# Shaping a nanobody against a phage ABA sandwich domain

A leucine on one helix of our target touches all three binding loops of the starting nanobody. That target is a phage ABA sandwich domain-containing protein from Bacillales.

Target sequence: MNKTDSIARRILGWKLNRWDRWYDYEKGVFIHDSEFQPEQNLDHAMIIVEKLEEIGFSYTTNGVSEVSFNDVRAKGETLQQAIINAAYSIIEKISITESGRIWRQIC

Starting nanobody: QVQLVESGGGLVQAGGSLRLSCAASGSISSDSPGGWYRQAPGKQRELVAAIVRRDETVYADSVKGRFTLSRDNAKNTVYLQMNSLKPEDTAVYYCNVSSSDNYWGQGTQVTVSS

Structure prediction before any mutation:
Amino acid sequence: MNKTDSIARRILGWKLNRWDRWYDYEKGVFIHDSEFQPEQNLDHAMIIVEKLEEIGFSYTTNGVSEVSFNDVRAKGETLQQAIINAAYSIIEKISITESGRIWRQIC
Amino acid sequence: QVQLVESGGGLVQAGGSLRLSCAASGSISSDSPGGWYRQAPGKQRELVAAIVRRDETVYADSVKGRFTLSRDNAKNTVYLQMNSLKPEDTAVYYCNVSSSDNYWGQGTQVTVSS
């Protein structure tokens, strides 16, 4: 499972169905692959940022290649990759349940 | 569908100025990220400046204080004002708008001679 899939599951709270399509249980909608390609599309990467801000993280940038969520910081070859790397570091440093709802309550 | 039309590139002496324009055809949200990337020969494409969302603009360290990004929502156009140009700024400059789909211009050459 790549970093983007882990972020979709652990931070965005989406579930993968048997046809490899993401489902957002909070909104009751399917997410097509073209709607979430954050490695190449900054607007899609900002979905991750906005979710983390919603649950209480503070997003900052340093230049165009480094991103921080609170004290979790990461670099990337692109701003999108820095966002992905920083979000993934949150997953690695914090034991996150499969439900993203704990995040909203903590923050 | 959105098409991006870039203009304003060219040849300029070091210390000079250029203003790049990127006009979008079609409807683009004012909240969609938009900006400029550049690619010099033999190097990877790098982000130069982007309006990431309504109140946030990011700049590469190498261009801070010299380049200014702005957006005219009425004209659906993003501008990059490039001042104090250096030979190191020589590259093909690409406009990008990231909405539900990711749109790129075809690129405009900027050449800064010493």
């Amino acid at each position: 499972m790549n970093k983007t899939d882990s972020i979709a599951r652990r931070i965005l709270g989406w579930k993968l169905n048997r046809w490899d399509r993401w489902y957002d249980y909070e909104k009751g909608v399917f997410i097509h692959d073209s709607e979430f390609q954050p490695e190449q599309n900054l607007d899609h990467a900002m979905i991750i940022v906005e979710k983390l801000e919603e649950i209480g993280f503070s997003y900052t940038t340093n230049g165009v290649s480094e991103v921080s969520f609170n004290d979790v910081r990461a670099k990337g070859e692109t701003l999108q990759q820095a966002i992905i790397n920083a979000a993934y570091s949150i997953i690695e440093k914090i034991s996150i349940t499969e439900s993203g709802r704990i995040w909203r309550q903590i923050c | 569908q959105v098409q991006l039309v870039e203009s304003g590139g060219g040849l300029v002496q070091a210390g000079g100025s250029l203003r790049l324009s990127c006009a979008a055809s079609g409807s683009i949200s004012s909240d969609s990220p938009g900006g400029w990337y550049r690619q010099a020969p033999g190097k990877q494409r790098e982000l130069v400046a982007a309006i990431v969302r309504r109140d946030e603009t990011v700049y590469a360290d190498s261009v801070k204080g010299r380049f200014t990004l702005s957006r005219d929502n009425a004209k659906n156009t993003v501008y990059l004002q490039m001042n104090s140009l250096k030979p190191e700024d020589t590259a093909v400059y690409y406009c990008n708008v990231s909405s539900s789909d990711n749109y790129w211009g075809q690129g405009t050459q900027v050449t800064v001679s010493s």

Every structure and binding effect here is predicted by computation, not measured. Numbering is sequential along each chain, and changes are always in the binder. Each variant is built on and compared with the running best, initially the starting design.

## 1. Positions 59 and 98

We begin with leucine in place of Tyr59 in CDR2 and histidine in place of Ser98 in CDR3. The pair is predicted to be deleterious. Originally, Tyr59 grazes target Gly63 and Val64, while Ser98 rests against target Leu42 and Asp43. The variant has no reliable pose; histidine may crowd that helix.

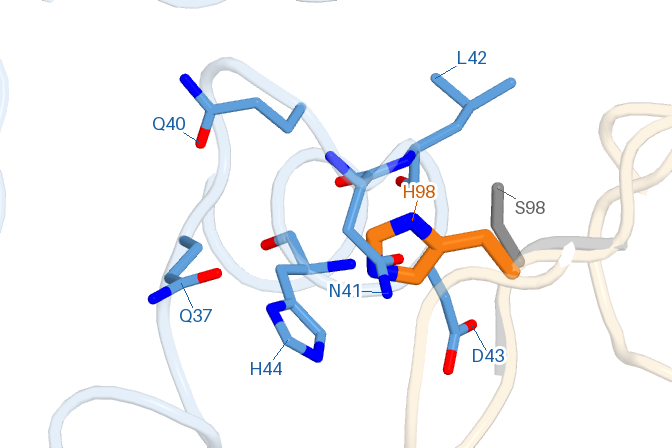
Histidine in place of Ser98, overlaid on the earlier pose near target Leu42 and Asp43, with the old side chain gray, the new one orange and target residues blue. Here and below, any dashes link polar atoms that lie close in one sampled model; only those that persist from model to model count as bonds in the text.

## 2. Positions 98, 100 and 102

Within CDR3, tryptophan in place of Ser98, threonine in place of Ser100 and tyrosine in place of Asn102 give an expected weaker binder. In the running best, Ser100's backbone hydrogen-bonds to target His44, and Asn102 bonds to the target's Gln40 backbone while touching Asn41. Two new aromatic rings may be hard to accommodate, though no trustworthy pose emerges.

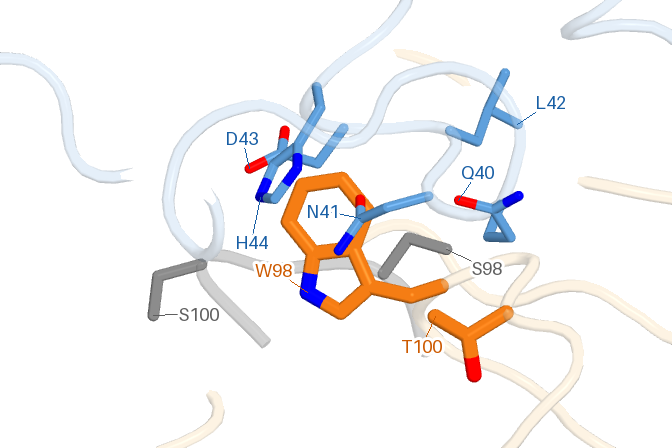
Tryptophan in place of Ser98 and threonine in place of Ser100, overlaid on the earlier pose near target Leu42, Asp43 and His44.

## 3. Positions 33 and 102

Arginine in place of Pro33 in CDR1, with histidine in place of Asn102, is computed to be unfavorable. Proline sits against target Leu42 and Asp43. A long, charged chain may suit that leucine poorly, but the variant's placement is uncertain and either change could be responsible.

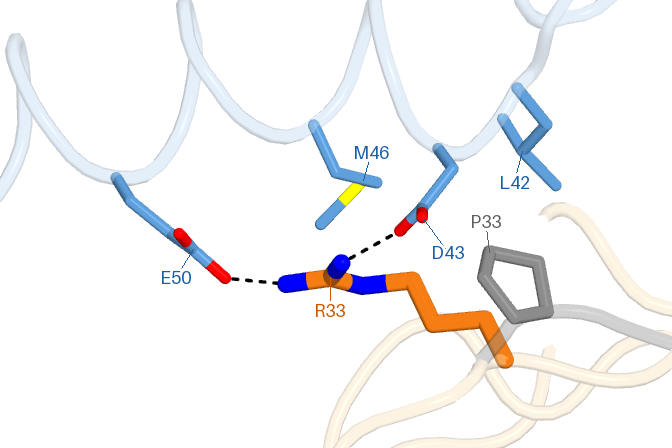
Arginine in place of Pro33, near target Leu42 and Asp43.

## 4. Positions 98 and 99

With aspartate in place of Ser98 and proline in place of Ser99, we expect a weaker binder. Ser99's backbone hydrogen-bonds to target Asn41. Proline has no backbone amide hydrogen to donate, and aspartate could repel target Asp43. Without a dependable pose, both explanations remain conjecture.

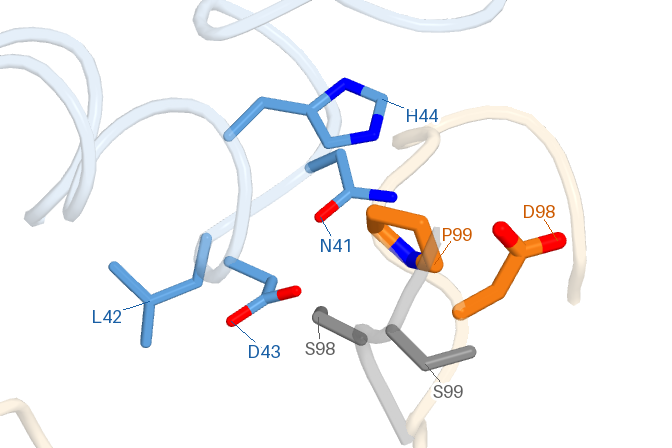
Aspartate in place of Ser98 and proline in place of Ser99, overlaid on the earlier pose near target Asn41 and Asp43.

## 5. Position 52

Leucine in place of Val52, in CDR2, is predicted to be strongly beneficial. Valine touches target Leu42 and Met46; leucine keeps both and also reaches Leu79. One extra carbon apparently fills this hydrophobic patch more completely. This variant becomes the running best.

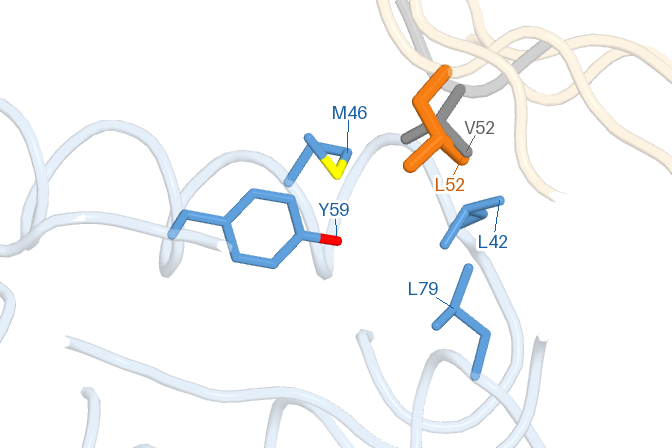
Leucine in place of Val52, among target Leu42, Met46 and Leu79.

## 6. Positions 33, 53 and 99

Next come arginine in place of Pro33, tyrosine in place of Arg53 in CDR2, and aspartate in place of Ser99. Together they are computed to be highly unfavorable. Arg53 lies against target Met46 and forms a salt bridge with Glu53, which neutral tyrosine cannot reproduce. With all three loops altered and no credible pose, the cause stays open.

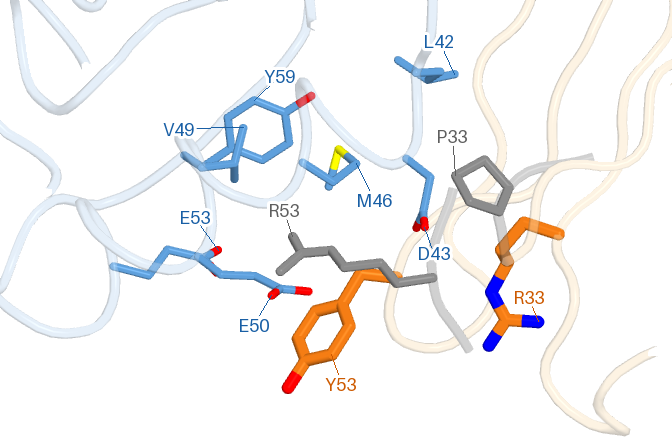
Tyrosine in place of Arg53 and arginine in place of Pro33, overlaid on the earlier pose near target Leu42, Met46 and Glu53.

## 7. Positions 98 and 102

Threonine in place of Ser98 and glutamate in place of Asn102 yield an expected much weaker binder. The variant cannot be placed reliably. Threonine adds a branch near target Leu42, and glutamate lacks the side-chain donor that asparagine can offer the target's Gln40 backbone. Either might matter.

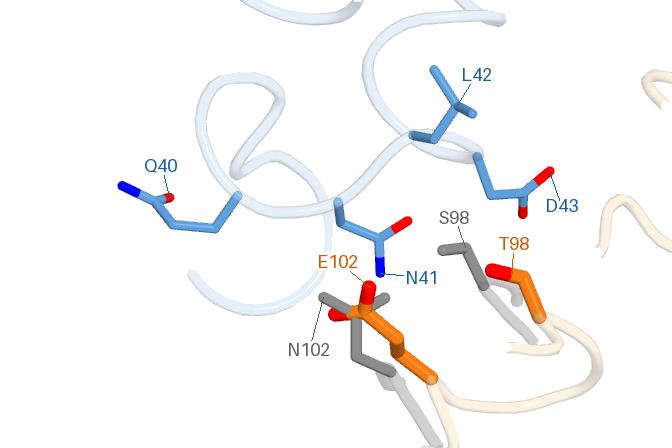
Threonine in place of Ser98 and glutamate in place of Asn102, overlaid on the earlier pose near target Gln40 through Asp43.

## 8. Position 31

Threonine in place of Asp31, in CDR1, is predicted to be neutral. Aspartate only brushes target Asp43, and threonine makes no lasting contact, so this position seems peripheral. The running best stays.

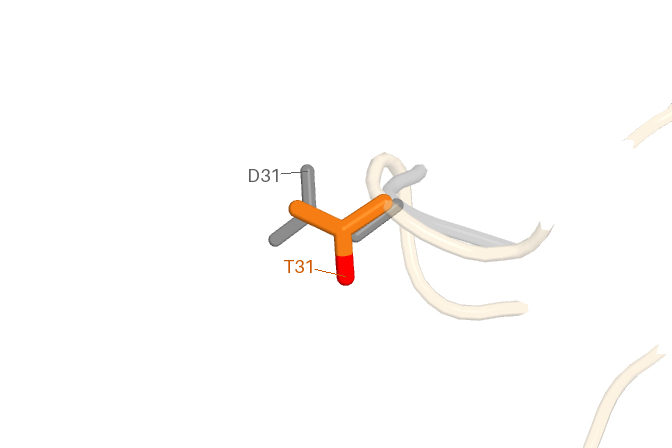
Threonine in place of Asp31, with no target residue close enough to draw.

## 9. Positions 53 and 99

Now take lysine in place of Arg53 and asparagine in place of Ser99. The prediction is strongly deleterious, and no convincing pose results. Lysine keeps the charge but may not match arginine's reach to target Glu53. Alternatively, asparagine may disturb the backbone bond to target Asn41.

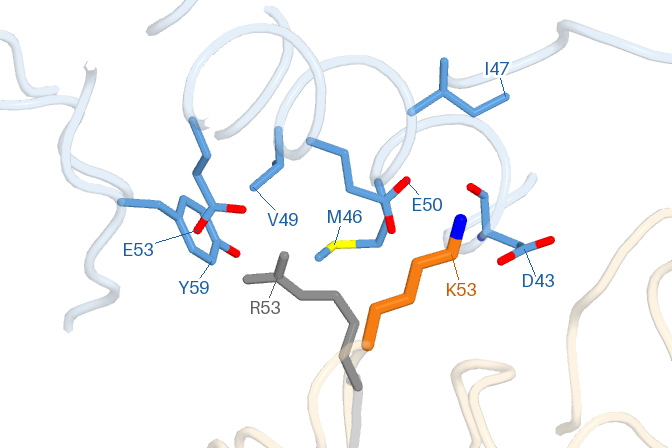
Lysine in place of Arg53, overlaid on the earlier pose near target Met46 and Glu53.

## 10. Positions 31, 100 and 101

Threonine in place of Asp31 returns, with arginine in place of Ser100 and tyrosine in place of Asp101 in CDR3. We expect a stronger binder. Arg100 keeps the backbone bond to target His44 and adds a salt bridge to Glu35. Tyr101 skims target Asn41, as aspartate did, and also Ser34.

Thr31 again makes no lasting contact and was neutral alone, so the CDR3 pair probably supplies the gain, perhaps by better complementing an acidic surface. All three changes enter the running best.

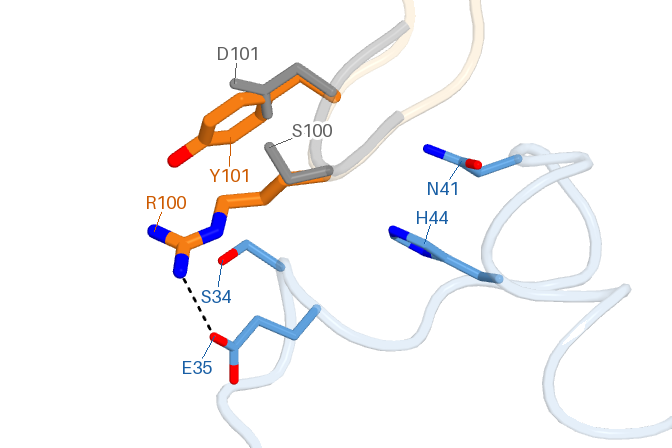
Arginine in place of Ser100 and tyrosine in place of Asp101, near target Ser34, Glu35, Asn41 and His44.

## 11. Positions 33, 98 and 102

Combining arginine in place of Pro33, asparagine in place of Ser98 and serine in place of Asn102 is computed to be very unfavorable. Both compact residues against target Leu42 and Asp43 grow, while serine may fall short of the target's Gln40 backbone. The pose is too uncertain to test these ideas.

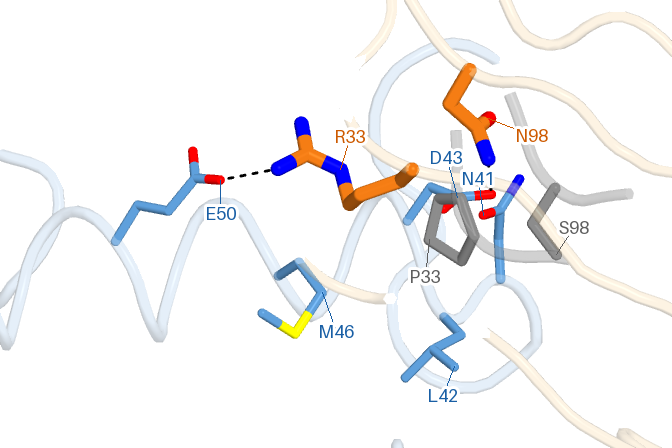
Arginine in place of Pro33 and asparagine in place of Ser98, near target Asn41, Leu42 and Asp43.

## 12. Positions 54, 59 and 98

A much weaker binder is expected from valine in place of Arg54 in CDR2, phenylalanine in place of Tyr59 and arginine in place of Ser98. In the running best, Arg54 pairs with target Glu53, and Tyr59 makes only glancing contact. No secure pose emerges; crowding at position 98 would fit the earlier variants there.

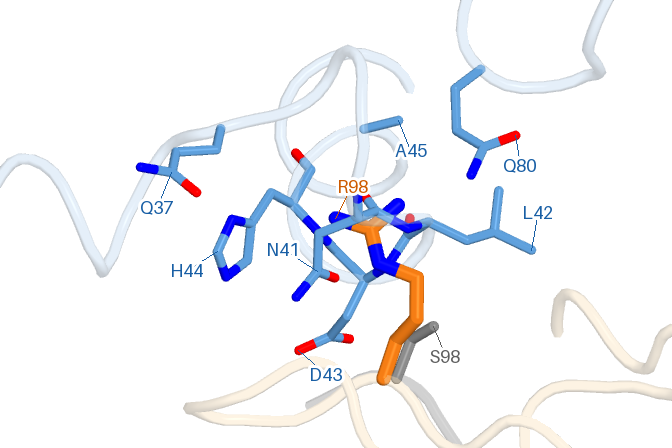
Arginine in place of Ser98, overlaid on the earlier pose near target Leu42, Asp43 and His44.

## 13. Positions 99 and 102

Asparagine in place of Ser99, with leucine in place of Asn102, is predicted to be markedly deleterious. In the running best, Ser99's backbone bonds to both target Asn41 and His44. Leucine's side chain cannot bond to target Gln40, so this polar network may suffer, though the variant's pose is unresolved.

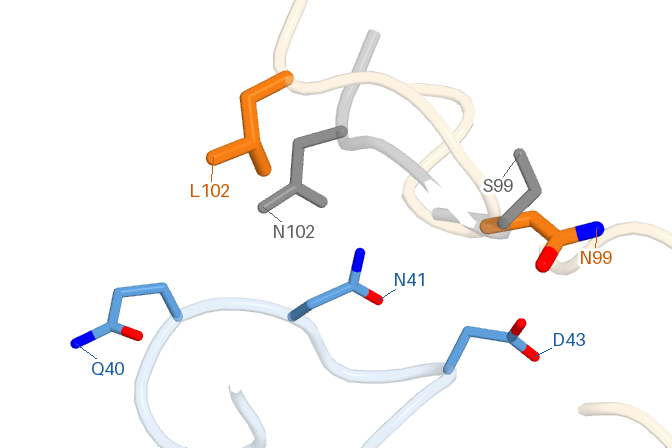
Asparagine in place of Ser99 and leucine in place of Asn102, near target Gln40, Asn41 and Asp43.

## 14. Positions 34 and 54

Alanine in place of Gly34 in CDR1 and proline in place of Arg54 are together computed to be favorable. Position 34 has no persistent target contact before or after. Proline gives up the salt bridge to target Glu53, while binder Glu56 comes to rest against the target's Tyr59.

The contacts explain this only partly; both changes restrict backbone motion and may steady the loops. Both join the running best.

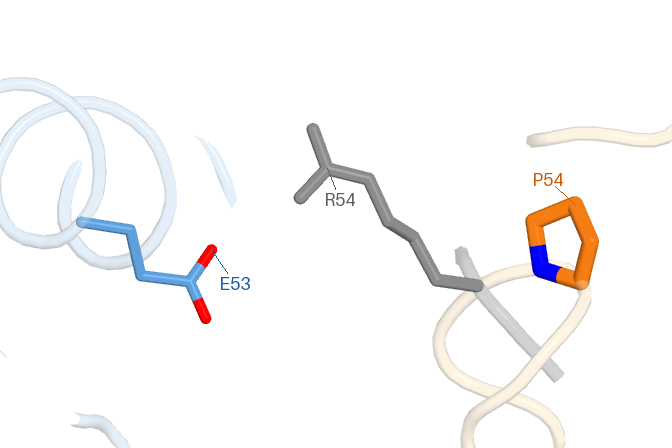
Proline in place of Arg54, near target Glu53.

## 15. Positions 33 and 102

With isoleucine in place of Pro33 and arginine in place of Asn102, the prediction is severely deleterious. Isoleucine is hydrophobic enough for target Leu42 but lacks proline's rigid ring, and arginine is much longer than the asparagine beside target Gln40. No reliable pose tells us which matters.

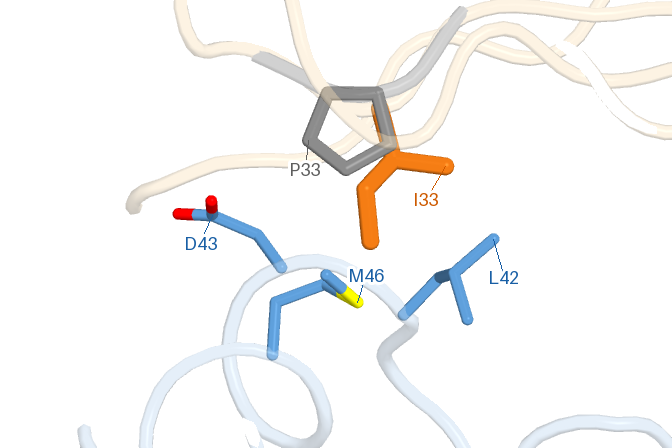
Isoleucine in place of Pro33, overlaid on the earlier pose near target Leu42, Asp43 and Met46.

## 16. Positions 59, 100 and 101

Arginine in place of Tyr59, threonine in place of Arg100 and phenylalanine in place of Tyr101 make an expected far weaker binder. Position 59 still grazes target Gly63 and Val64, but CDR3 rearranges. Phe101 settles against target Gln40 and Asn41, binder Ser32 bonds to Asp43, and Ser98 bonds to Asn41 and Asp43.

Meanwhile, Thr100 loses the bond to target His44, Ser99 loses both backbone bonds, and Asn102 loses its bond to Gln40. The new contacts apparently cannot replace that network.

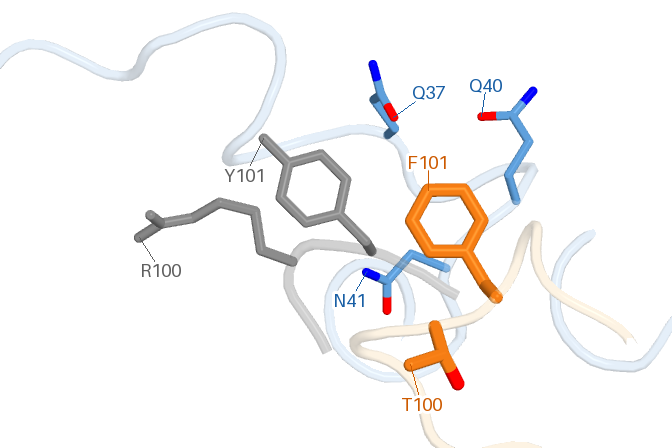
Phenylalanine in place of Tyr101 and threonine in place of Arg100, with the old binder overlaid on the new pose near target Gln40 and Asn41.

## 17. Position 58

Serine in place of Val58, in CDR2, is computed to be unfavorable. Valine nestles against target Thr61 and Val64, whereas serine only hydrogen-bonds to Thr61. That bond seems a poor trade for the lost nonpolar contact.

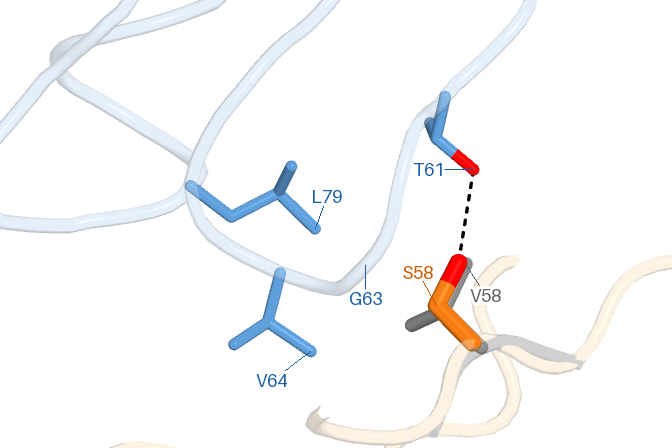
Serine in place of Val58, near target Thr61 and Val64.

## What this target wants

The overall best is variant 14, expected to be a much stronger binder than the start, with a confidently modelled interface. It carries Thr31, Ala34, Leu52, Pro54, Arg100 and Tyr101.

Final sequence: QVQLVESGGGLVQAGGSLRLSCAASGSISSTSPAGWYRQAPGKQRELVAAILRPDETVYADSVKGRFTLSRDNAKNTVYLQMNSLKPEDTAVYYCNVSSRYNYWGQGTQVTVSS

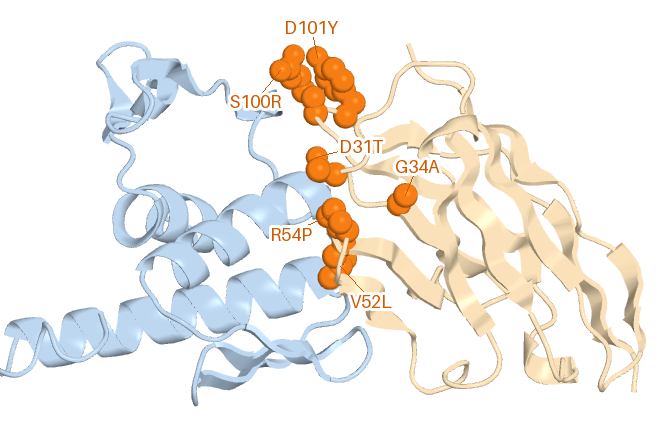
The whole final complex, with the target pale blue, the binder pale orange and side chains that differ from the start as orange spheres.

The predictions favor hydrophobic coverage: leucine at binder position 52 against target Leu42, Met46 and Leu79, and valine rather than serine at 58 against Thr61 and Val64. Single changes support both. Binder framework residues Leu47 and Ala60 also cover target Val64.

They also favor compact Pro33 and Ser98 against target Leu42 and Asp43, Arg53 opposite target Glu53, and Ser99, Arg100 and Asn102 hydrogen-bonding to the target's Gln40, Asn41 and His44. These preferences rest on combined changes, so they are less certain. Arg100's salt bridge to target Glu35 does not persist in the final model, and the bridge from binder position 54 appears dispensable.

What the predictions suggest avoiding is bulk at 33 or 98, a small polar residue at 58, and changes that disturb CDR3's hydrogen bonds, even when they bring new contacts.